Substitutions in a nanobody modelled against a DUF3253 protein

The target was a DUF3253 domain-containing protein from Alphaproteobacteria: MTDATEQAENSPQGGKNPVRDAILEQVNNAKEARTVSPEDVARAVSAQNWNKLIRDVRAEAVRLAKEGQISIYRKGREVDPDDFKGVWRLGLPGLSKPPKDEDASSD

The starting binder was a nanobody (VHH): EVQLVESGGGLVQAGGSLGLSCSASGLIFKLYLMGWYRQAPGKQREFVARINIDGIRTYADTVKGRFTISRDNAKNTVYLQMNSLKPEDTAVYYCSSFTRRGRKYWGQGTLVTVSS

Folding the sequences together gives this model.
């Protein structure tokens, strides 16, 4: 029952993906419409080796975006997970804010 | 009182095309990320495509290159054009709308059946 199963719960990569888990935890905990940095995600996985994890964080972020669970942002705007460069952040889908084109008021 | 109403589902042969639309009311449409999900019998609902307020599109790998999402903010409508359909695309397709606070609104779904 426990680990003779090793299939889904224990996945070929040891049963869990700490990068994936850290992304989801931080993104969901940023509920005030904030994004999180890939560096903070990497540091949550390994404070001493975080810079070696940035590539893994990027790969997993792209994967999660294509599963519909997160979005990748640059300068407050969601970008295409298959085509982005430069400084980027992670967040829940739907966080992009338009310019102040308030159609009702607050002009 | 947000309502999302899908239409365009039906039966189509493999290799064919089908266009879905979703009309939205009760929200300021241009401020919302819109998306499509699908659920085949006995499977979990899965992401298909989304389009944000800036028009950036994201697709599941299983449909990329075959499906195109688009929106018309003047008509409060989001579309899903499905080309090169396969039997495994058979599912109930759901329109969705996402708010910044994590609330999702869902439509009732429209059935797409792809026969071989």
């Amino acid at each position: 029952m426990t680990d003779a199963t090793e299939q889904a719960e224990n996945s070929p990569q040891g049963g869990k993906n700490p990068v994936r888990d850290a992304i989801l935890e931080q993104v969901n905990n940023a509920k005030e419409a904030r994004t999180v940095s890939p560096e903070d995600v990497a540091r949550a996985v390994s404070a001493q080796n975080w810079n070696k994890l940035i590539r893994d964080v990027r790969a997993e972020a792209v994967r999660l975006a294509k599963e519909g669970q997160i979005s990748i942002y640059r300068k407050g705007r969601e970008v295409d997970p298959d085509d982005f460069k430069g400084v980027w952040r992670l967040g829940l889908p739907g966080l992009s804010k338009p310019p102040k084109d308030e159609d009702a008021s607050s002009d | 009182e947000v309502q999302l109403v899908e239409s365009g589902g039906g039966l189509v042969q493999a290799g064919g095309s089908l266009g879905l639309s979703c009309s939205a009311s009760g929200l300021i449409f241009k401020l919302y990320l819109m998306g499509w999900y699908r659920q085949a019998p006995g499977k979990q609902r899965e992401f298909v495509a989304r389009i944000n307020i800036d028009g950036i599109r994201t697709y599941a790998d299983t449909v990329k290159g075959r499906f195109t999402i688009s929106r018309d903010n003047a008509k409060n409508t989001v579309y899903l054009q499905m080309n090169s359909l396969k039997p495994e695309d058979t599912a109930v397709y759901y329109c969705s709308s996402f708010t910044r606070r994590g609330r999702k609104y869902w439509g009732q779904g429209t059935l797409v059946t792809v026969s071989s």

The site took in a helix end (target Ala65 to Glu67), a strand residue (Ser71), an acidic loop (Glu78 to Asp82) and a proline-rich loop running on from Leu92. The binder met the helix end with framework Phe47 and Asp61, the acidic loop mainly with CDR2, and the proline-rich loop with Leu33 and Arg100. Numbering is sequential along each chain and follows no antibody scheme.

All structures and binding effects were predictions from computer models, and none was measured. Each mutant was built on and compared with the reference, the best design up to that point.

1. The binder's isoleucine 28 was changed to glycine and threonine 58 to valine. Ile28 in CDR1 had no steady contact, while Thr58 in CDR2 lay against target Pro81. Predicted binding rose, and this mutant became the reference. The pose shifted, Val58 stayed on Pro81, and binder Arg101 reached target Glu32. Valine resembles threonine without the hydroxyl and may have suited the nonpolar proline ring better, though neither substitution was tested alone.

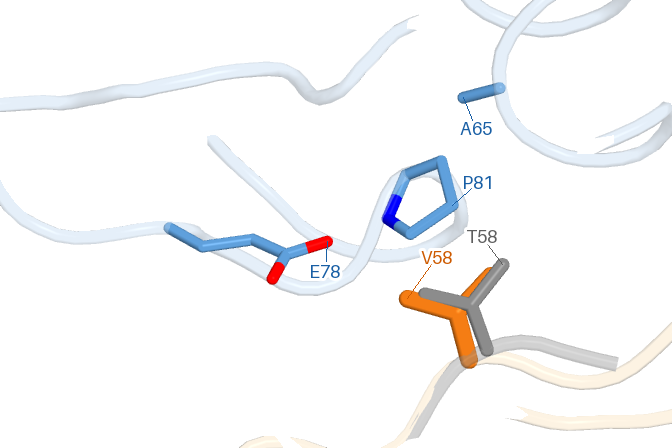
Threonine 58 to valine near target Ala65, Glu78 and Pro81, with the old side chain gray, the new one orange and target residues blue. The close-ups each come from a single predicted structure, whose polar contacts are dashed; only those that persist from model to model count as bonds in the text.

2. In CDR3, phenylalanine 98 went to valine and glycine 102 to glutamine. Phe98 had rested on target Pro93, and Gly102 had grazed target Glu32. The pair was expected to improve binding greatly and was carried forward. Val98 had no steady contact, but Gln102 packed against Glu32, which binder Arg101 no longer did, and hydrogen-bonded to the backbone of target Gly94. An amide reaching exposed backbone was a plausible benefit, although removing the bulky ring could also have helped.

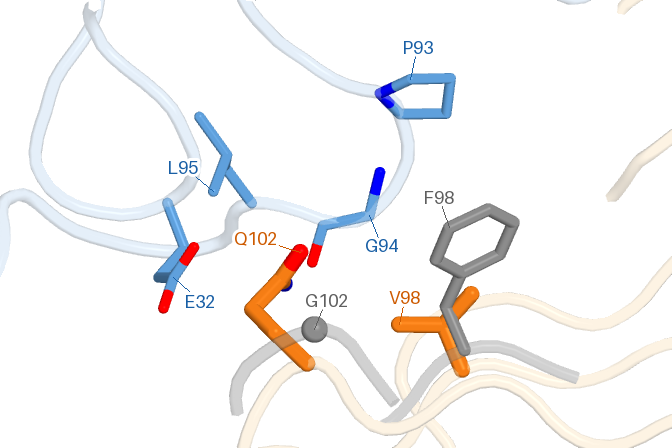
Glycine 102 to glutamine and phenylalanine 98 to valine near target Glu32, Pro93, Gly94 and Leu95, with the old binder laid onto the new pose.

3. Arginine 50 was replaced with methionine and aspartate 54 with glutamate, both in CDR2. Arg50 had hydrogen-bonded to target Ser71 and the backbone of Ala65 and Ile70, and formed a salt bridge with Glu78. Asp54 had only brushed target Arg77. In the model, this mutant engaged the target far less strongly than the reference did. Glu54 gained a salt bridge with Arg77, but Met50 made only glancing contacts. Methionine has neither charge nor side-chain hydrogen-bond donors, so the lost polar network was the likelier cause.

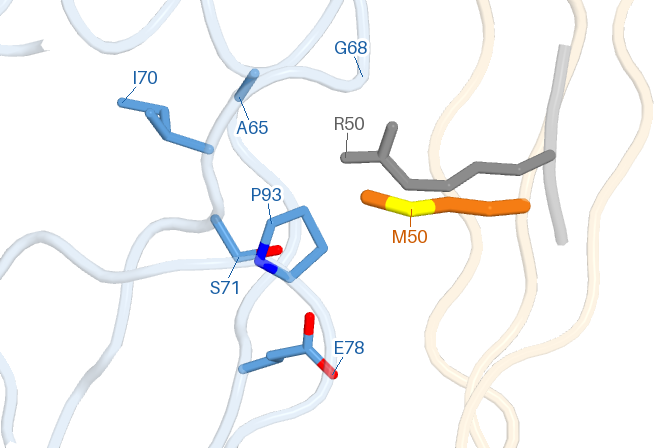
Arginine 50 to methionine near target Ala65, Ile70, Ser71 and Glu78.

4. This mutant changed leucine 33 to isoleucine and asparagine 52 to glutamine. Leu33 in CDR1 had packed against target Pro93 and Gly94, and Asn52 in CDR2 had lightly touched Glu78. The mutant was predicted to bind far less strongly. No reliable pose emerged, so the cause stayed open, but either moving a branch or lengthening an amide could have disturbed a close fit.

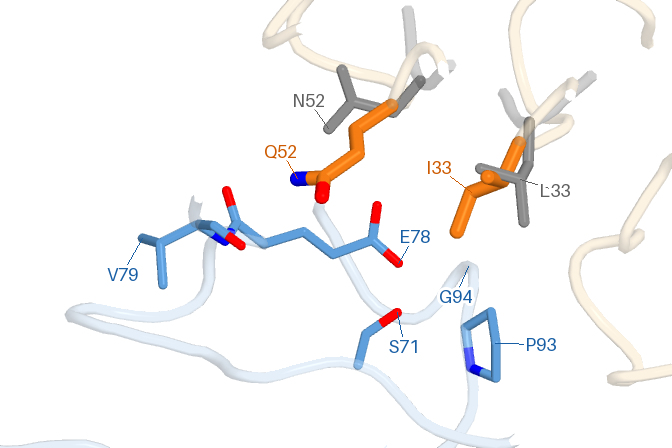
Leucine 33 to isoleucine and asparagine 52 to glutamine near target Glu78, Pro93 and Gly94.

5. Valine 58, which sat on target Pro81, was changed to isoleucine. Binding dropped, according to the model. Ile58 kept Pro81 and also reached target Glu78, while the pose shifted. The extra carbon may have nudged the binder out of place, so added contact did not mean a better fit.

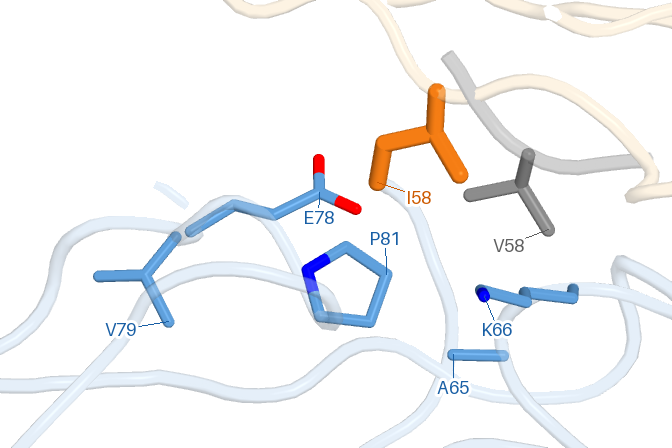
Valine 58 to isoleucine near target Glu78 and Pro81.

6. Arginine 50 went to aspartate, replacing the side chain that linked target Ala65, Ile70, Ser71 and Glu78. This was expected to weaken binding greatly, and the model could not place the binder with confidence. Aspartate is short, cannot donate to backbone carbonyls, and would face a like charge in Glu78. As with methionine, the inference was that this spot needed a long, positive hydrogen-bond donor.

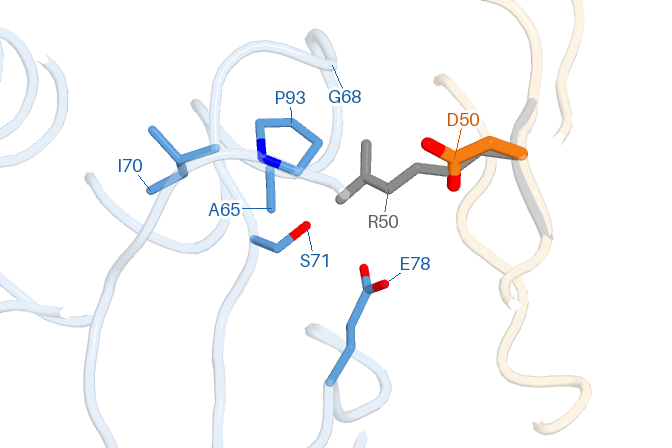
Arginine 50 to aspartate, laid onto the reference pose, near target Ala65, Ile70, Ser71 and Glu78.

7. Aspartate 54 was changed to asparagine and glutamine 102 to valine. Asp54 had skimmed target Arg77, while Gln102 had contacted target Glu32 and the Gly94 backbone. The mutant was modelled as engaging the target far less strongly than the reference. Its pose was uncertain. Valine's side chain cannot hydrogen-bond and asparagine lacks aspartate's charge, so either loss could have mattered.

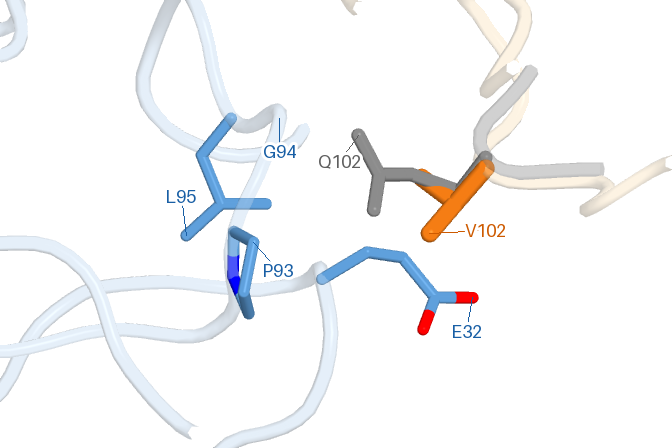
Glutamine 102 to valine, laid onto the reference pose, near target Glu32, Pro93, Gly94 and Leu95.

8. Tyrosine 32 went to phenylalanine and arginine 100 to threonine. Tyr32 in CDR1 had leaned on target Ser96, and Arg100 in CDR3 had just reached Ser105. This mutant was predicted to bind less strongly. Phe32 spread across target Gly94, Leu95 and Ser96, while Thr100 had no steady partner. The contacts did not clearly explain the drop, though losing a positive charge near the target's acidic tail may have contributed.

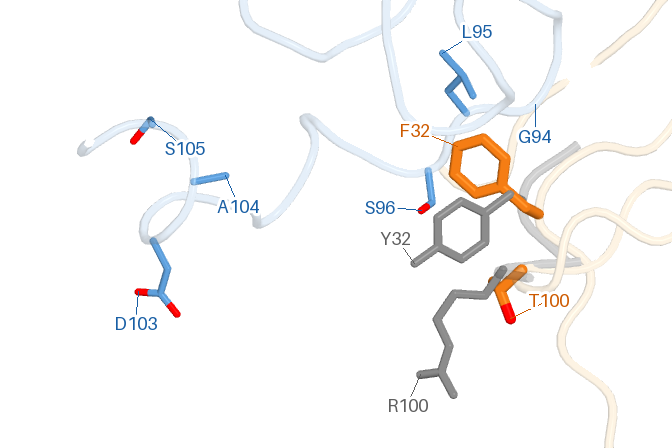
Tyrosine 32 to phenylalanine and arginine 100 to threonine near target Gly94, Leu95, Ser96 and Ser105.

9. Lysine 30 was replaced with phenylalanine and asparagine 52 with proline. Lys30 in CDR1 had no steady contact, and Asn52 had only a faint one with target Glu78. Predicted binding fell sharply. Neither new residue held on to the target, although binder Ile56 gained contact with target Asp80. So little direct contact was lost that an indirect cause, such as proline reshaping CDR2, seemed possible.

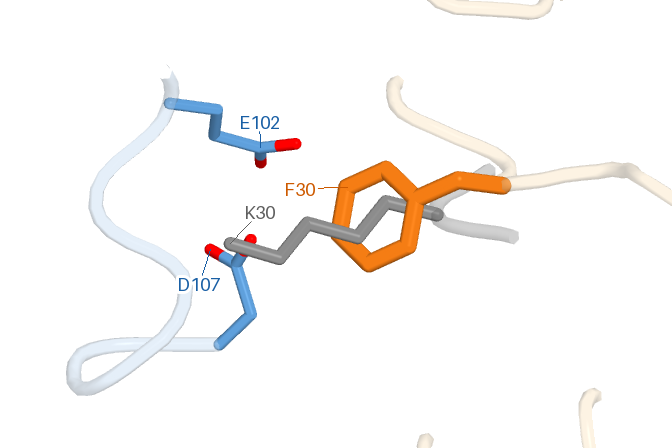
Lysine 30 to phenylalanine near target Glu102 and Asp107, with the old binder laid onto the new pose.

10. Isoleucine 56, lying along target Glu78 and Val79, was changed to valine. This CDR2 substitution was expected to leave binding about as it was, and the reference was kept. Val56 touched the same residues, suggesting that isoleucine's extra carbon had contributed little.

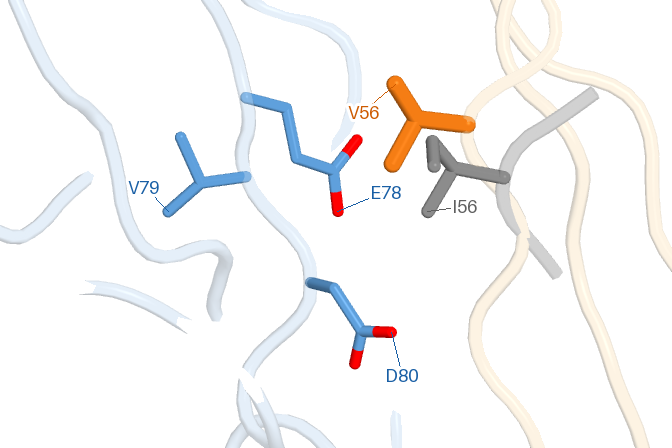
Isoleucine 56 to valine near target Glu78, Val79 and Asp80.

11. Isoleucine 56 went to leucine, again at the contact with target Glu78 and Val79. In the model, this mutant engaged the target more strongly than the reference and took its place. Leu56 kept both contacts and extended to target Asp80. Leucine branches farther from the backbone than isoleucine or valine, which probably let it cover more of this loop.

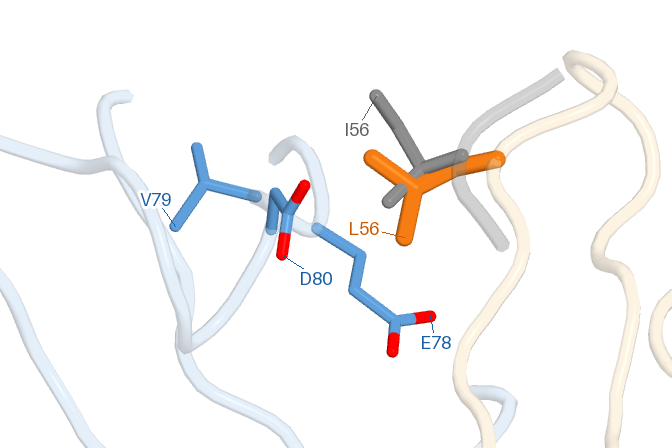
Isoleucine 56 to leucine near target Glu78, Val79 and Asp80.

12. Asparagine 52 was changed to arginine and aspartate 54 to methionine. In the new reference, Asn52 hydrogen-bonded to target Glu78 and Asp54 grazed target Pro99. The mutant was computed to bind far less strongly. It had no dependable pose. Arginine might have complemented Glu78 in charge, but both replacements were longer and may have crowded the CDR2 turn.

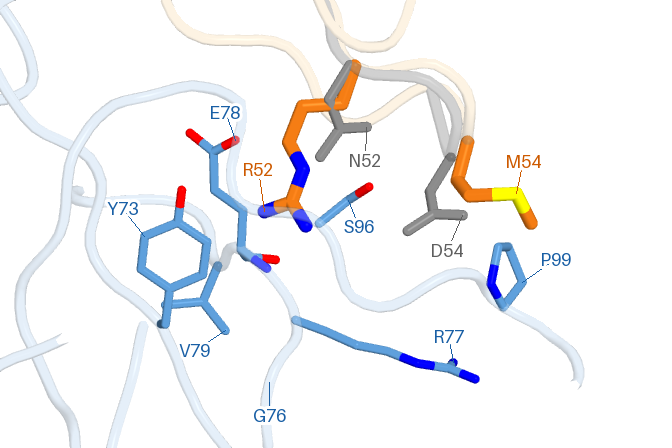
Asparagine 52 to arginine and aspartate 54 to methionine, laid onto the reference pose, near target Arg77, Glu78 and Pro99.

13. Lysine 30 went to proline and threonine 99 to arginine. Lys30 had brushed target Glu102, while Thr99 in CDR3 had no steady contact. Modelled binding dropped. Neither new residue settled against the target, yet binder Asn52 lost its hydrogen bond to target Glu78, and binder Gln102 lost the one it had been making to the target's Pro93 backbone. The substitutions may have acted at a distance by altering loop shape.

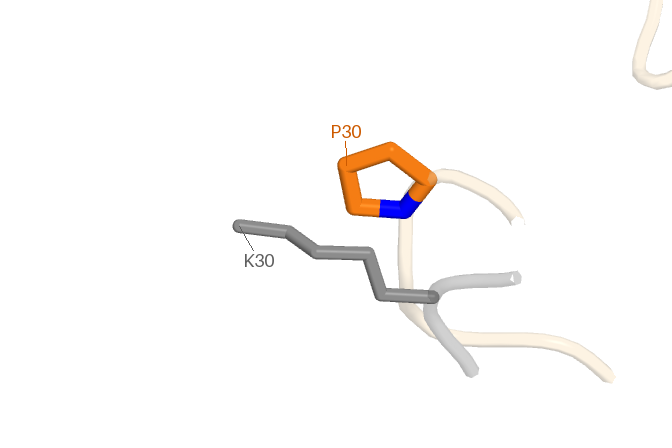
Lysine 30 to proline, with the old binder laid onto the new pose and no target residue close enough to draw.

14. Asparagine 52 was replaced with tyrosine and valine 58 with alanine. The old residues had hydrogen-bonded to target Glu78 and packed against Pro81, respectively. The pair was expected to weaken binding greatly, and no trustworthy pose was found. Tyrosine may have been too bulky for its spot, or alanine too small to cover the proline.

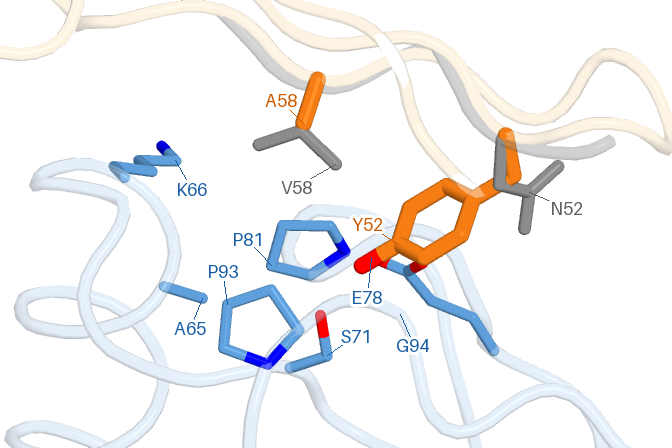
Asparagine 52 to tyrosine and valine 58 to alanine, laid onto the reference pose, near target Ser71, Glu78 and Pro81.

15. Aspartate 54, in slight contact with target Pro99, was changed to lysine. The mutant was predicted to engage the target far less strongly than the reference. The model could not settle on a pose. Such a light contact did not explain the loss, but lysine may have been repelled by nearby target Arg77 and Lys97, or aspartate may have supported the CDR2 turn.

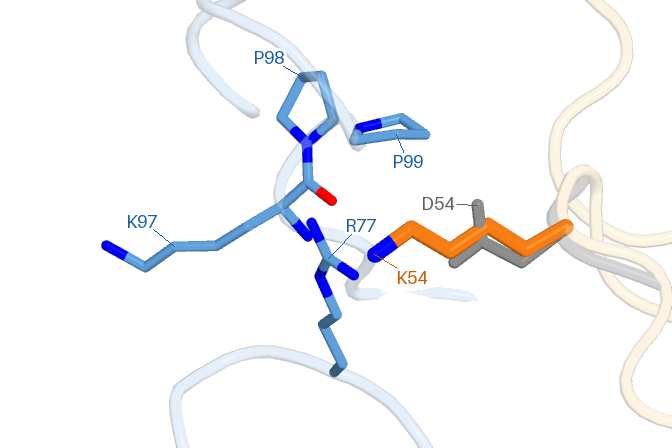
Aspartate 54 to lysine, laid onto the reference pose, near target Arg77, Lys97, Pro98 and Pro99.

16. Lysine 30 went to alanine and leucine 56 to serine. Lys30 had grazed target Glu102, and Leu56 had covered target Glu78, Val79 and Asp80. This mutant was expected to bind far less strongly. Its placement was again uncertain. Small, polar serine was unlikely to pack as valine, isoleucine and leucine had, though the lost lysine could have shared the blame.

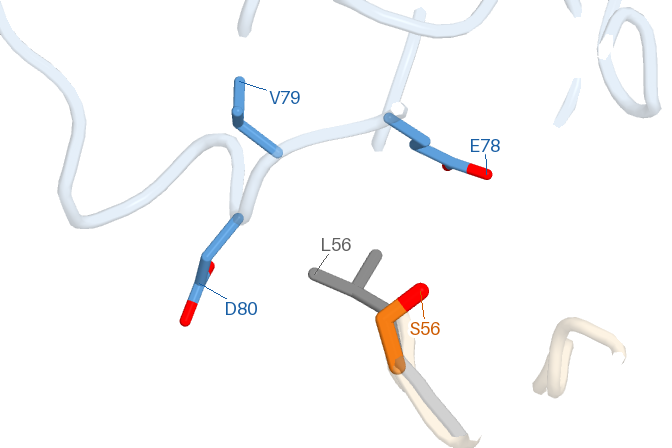
Leucine 56 to serine, laid onto the reference pose, near target Glu78, Val79 and Asp80.

The best design overall was mutant 11, which carried Gly28, Leu56, Val58, Val98 and Gln102. Its interface was modelled with confidence, and it was predicted to bind far better than the start.

Its sequence was: EVQLVESGGGLVQAGGSLGLSCSASGLGFKLYLMGWYRQAPGKQREFVARINIDGLRVYADTVKGRFTISRDNAKNTVYLQMNSLKPEDTAVYYCSSVTRRQRKYWGQGTLVTVSS

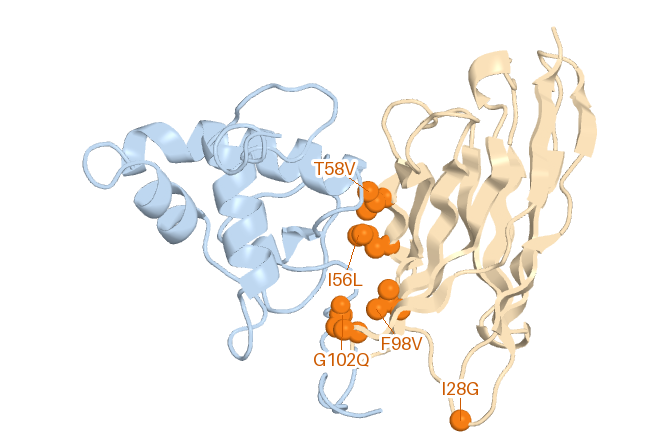
The whole final complex, with the target pale blue, the binder pale orange and the side chains that differ from the start as orange spheres.

Taken together, the predictions favored a polar anchor with well-fitted nonpolar residues around it. Binder Arg50 supplied the anchor, joining target Ser71, Glu78 and the Ala65 and Ile70 backbone, with the short amide of Asn52 also holding Glu78. The target's acidic loop suited leucine at binder position 56 and a compact valine at 58, over Pro81. Along the proline-rich loop, the best model placed binder Leu33 on Pro93 and Gly94, Tyr32 on Ser96 and Arg100 on Pro98, while Gln102 offered an amide to the backbone. The framework contributed too, though it was never varied: Phe47 lay on target Lys66 to Gly68, and Asp61 and Lys64 formed salt bridges with target Lys66 and Asp82, respectively.

The predictions argued most directly against aspartate at binder position 50, lysine at 54 and isoleucine at 58. They also favored leaving Lys30, Asn52 and Asp54 alone, since every mutant that altered them fared worse, though nearly all of those carried a second substitution.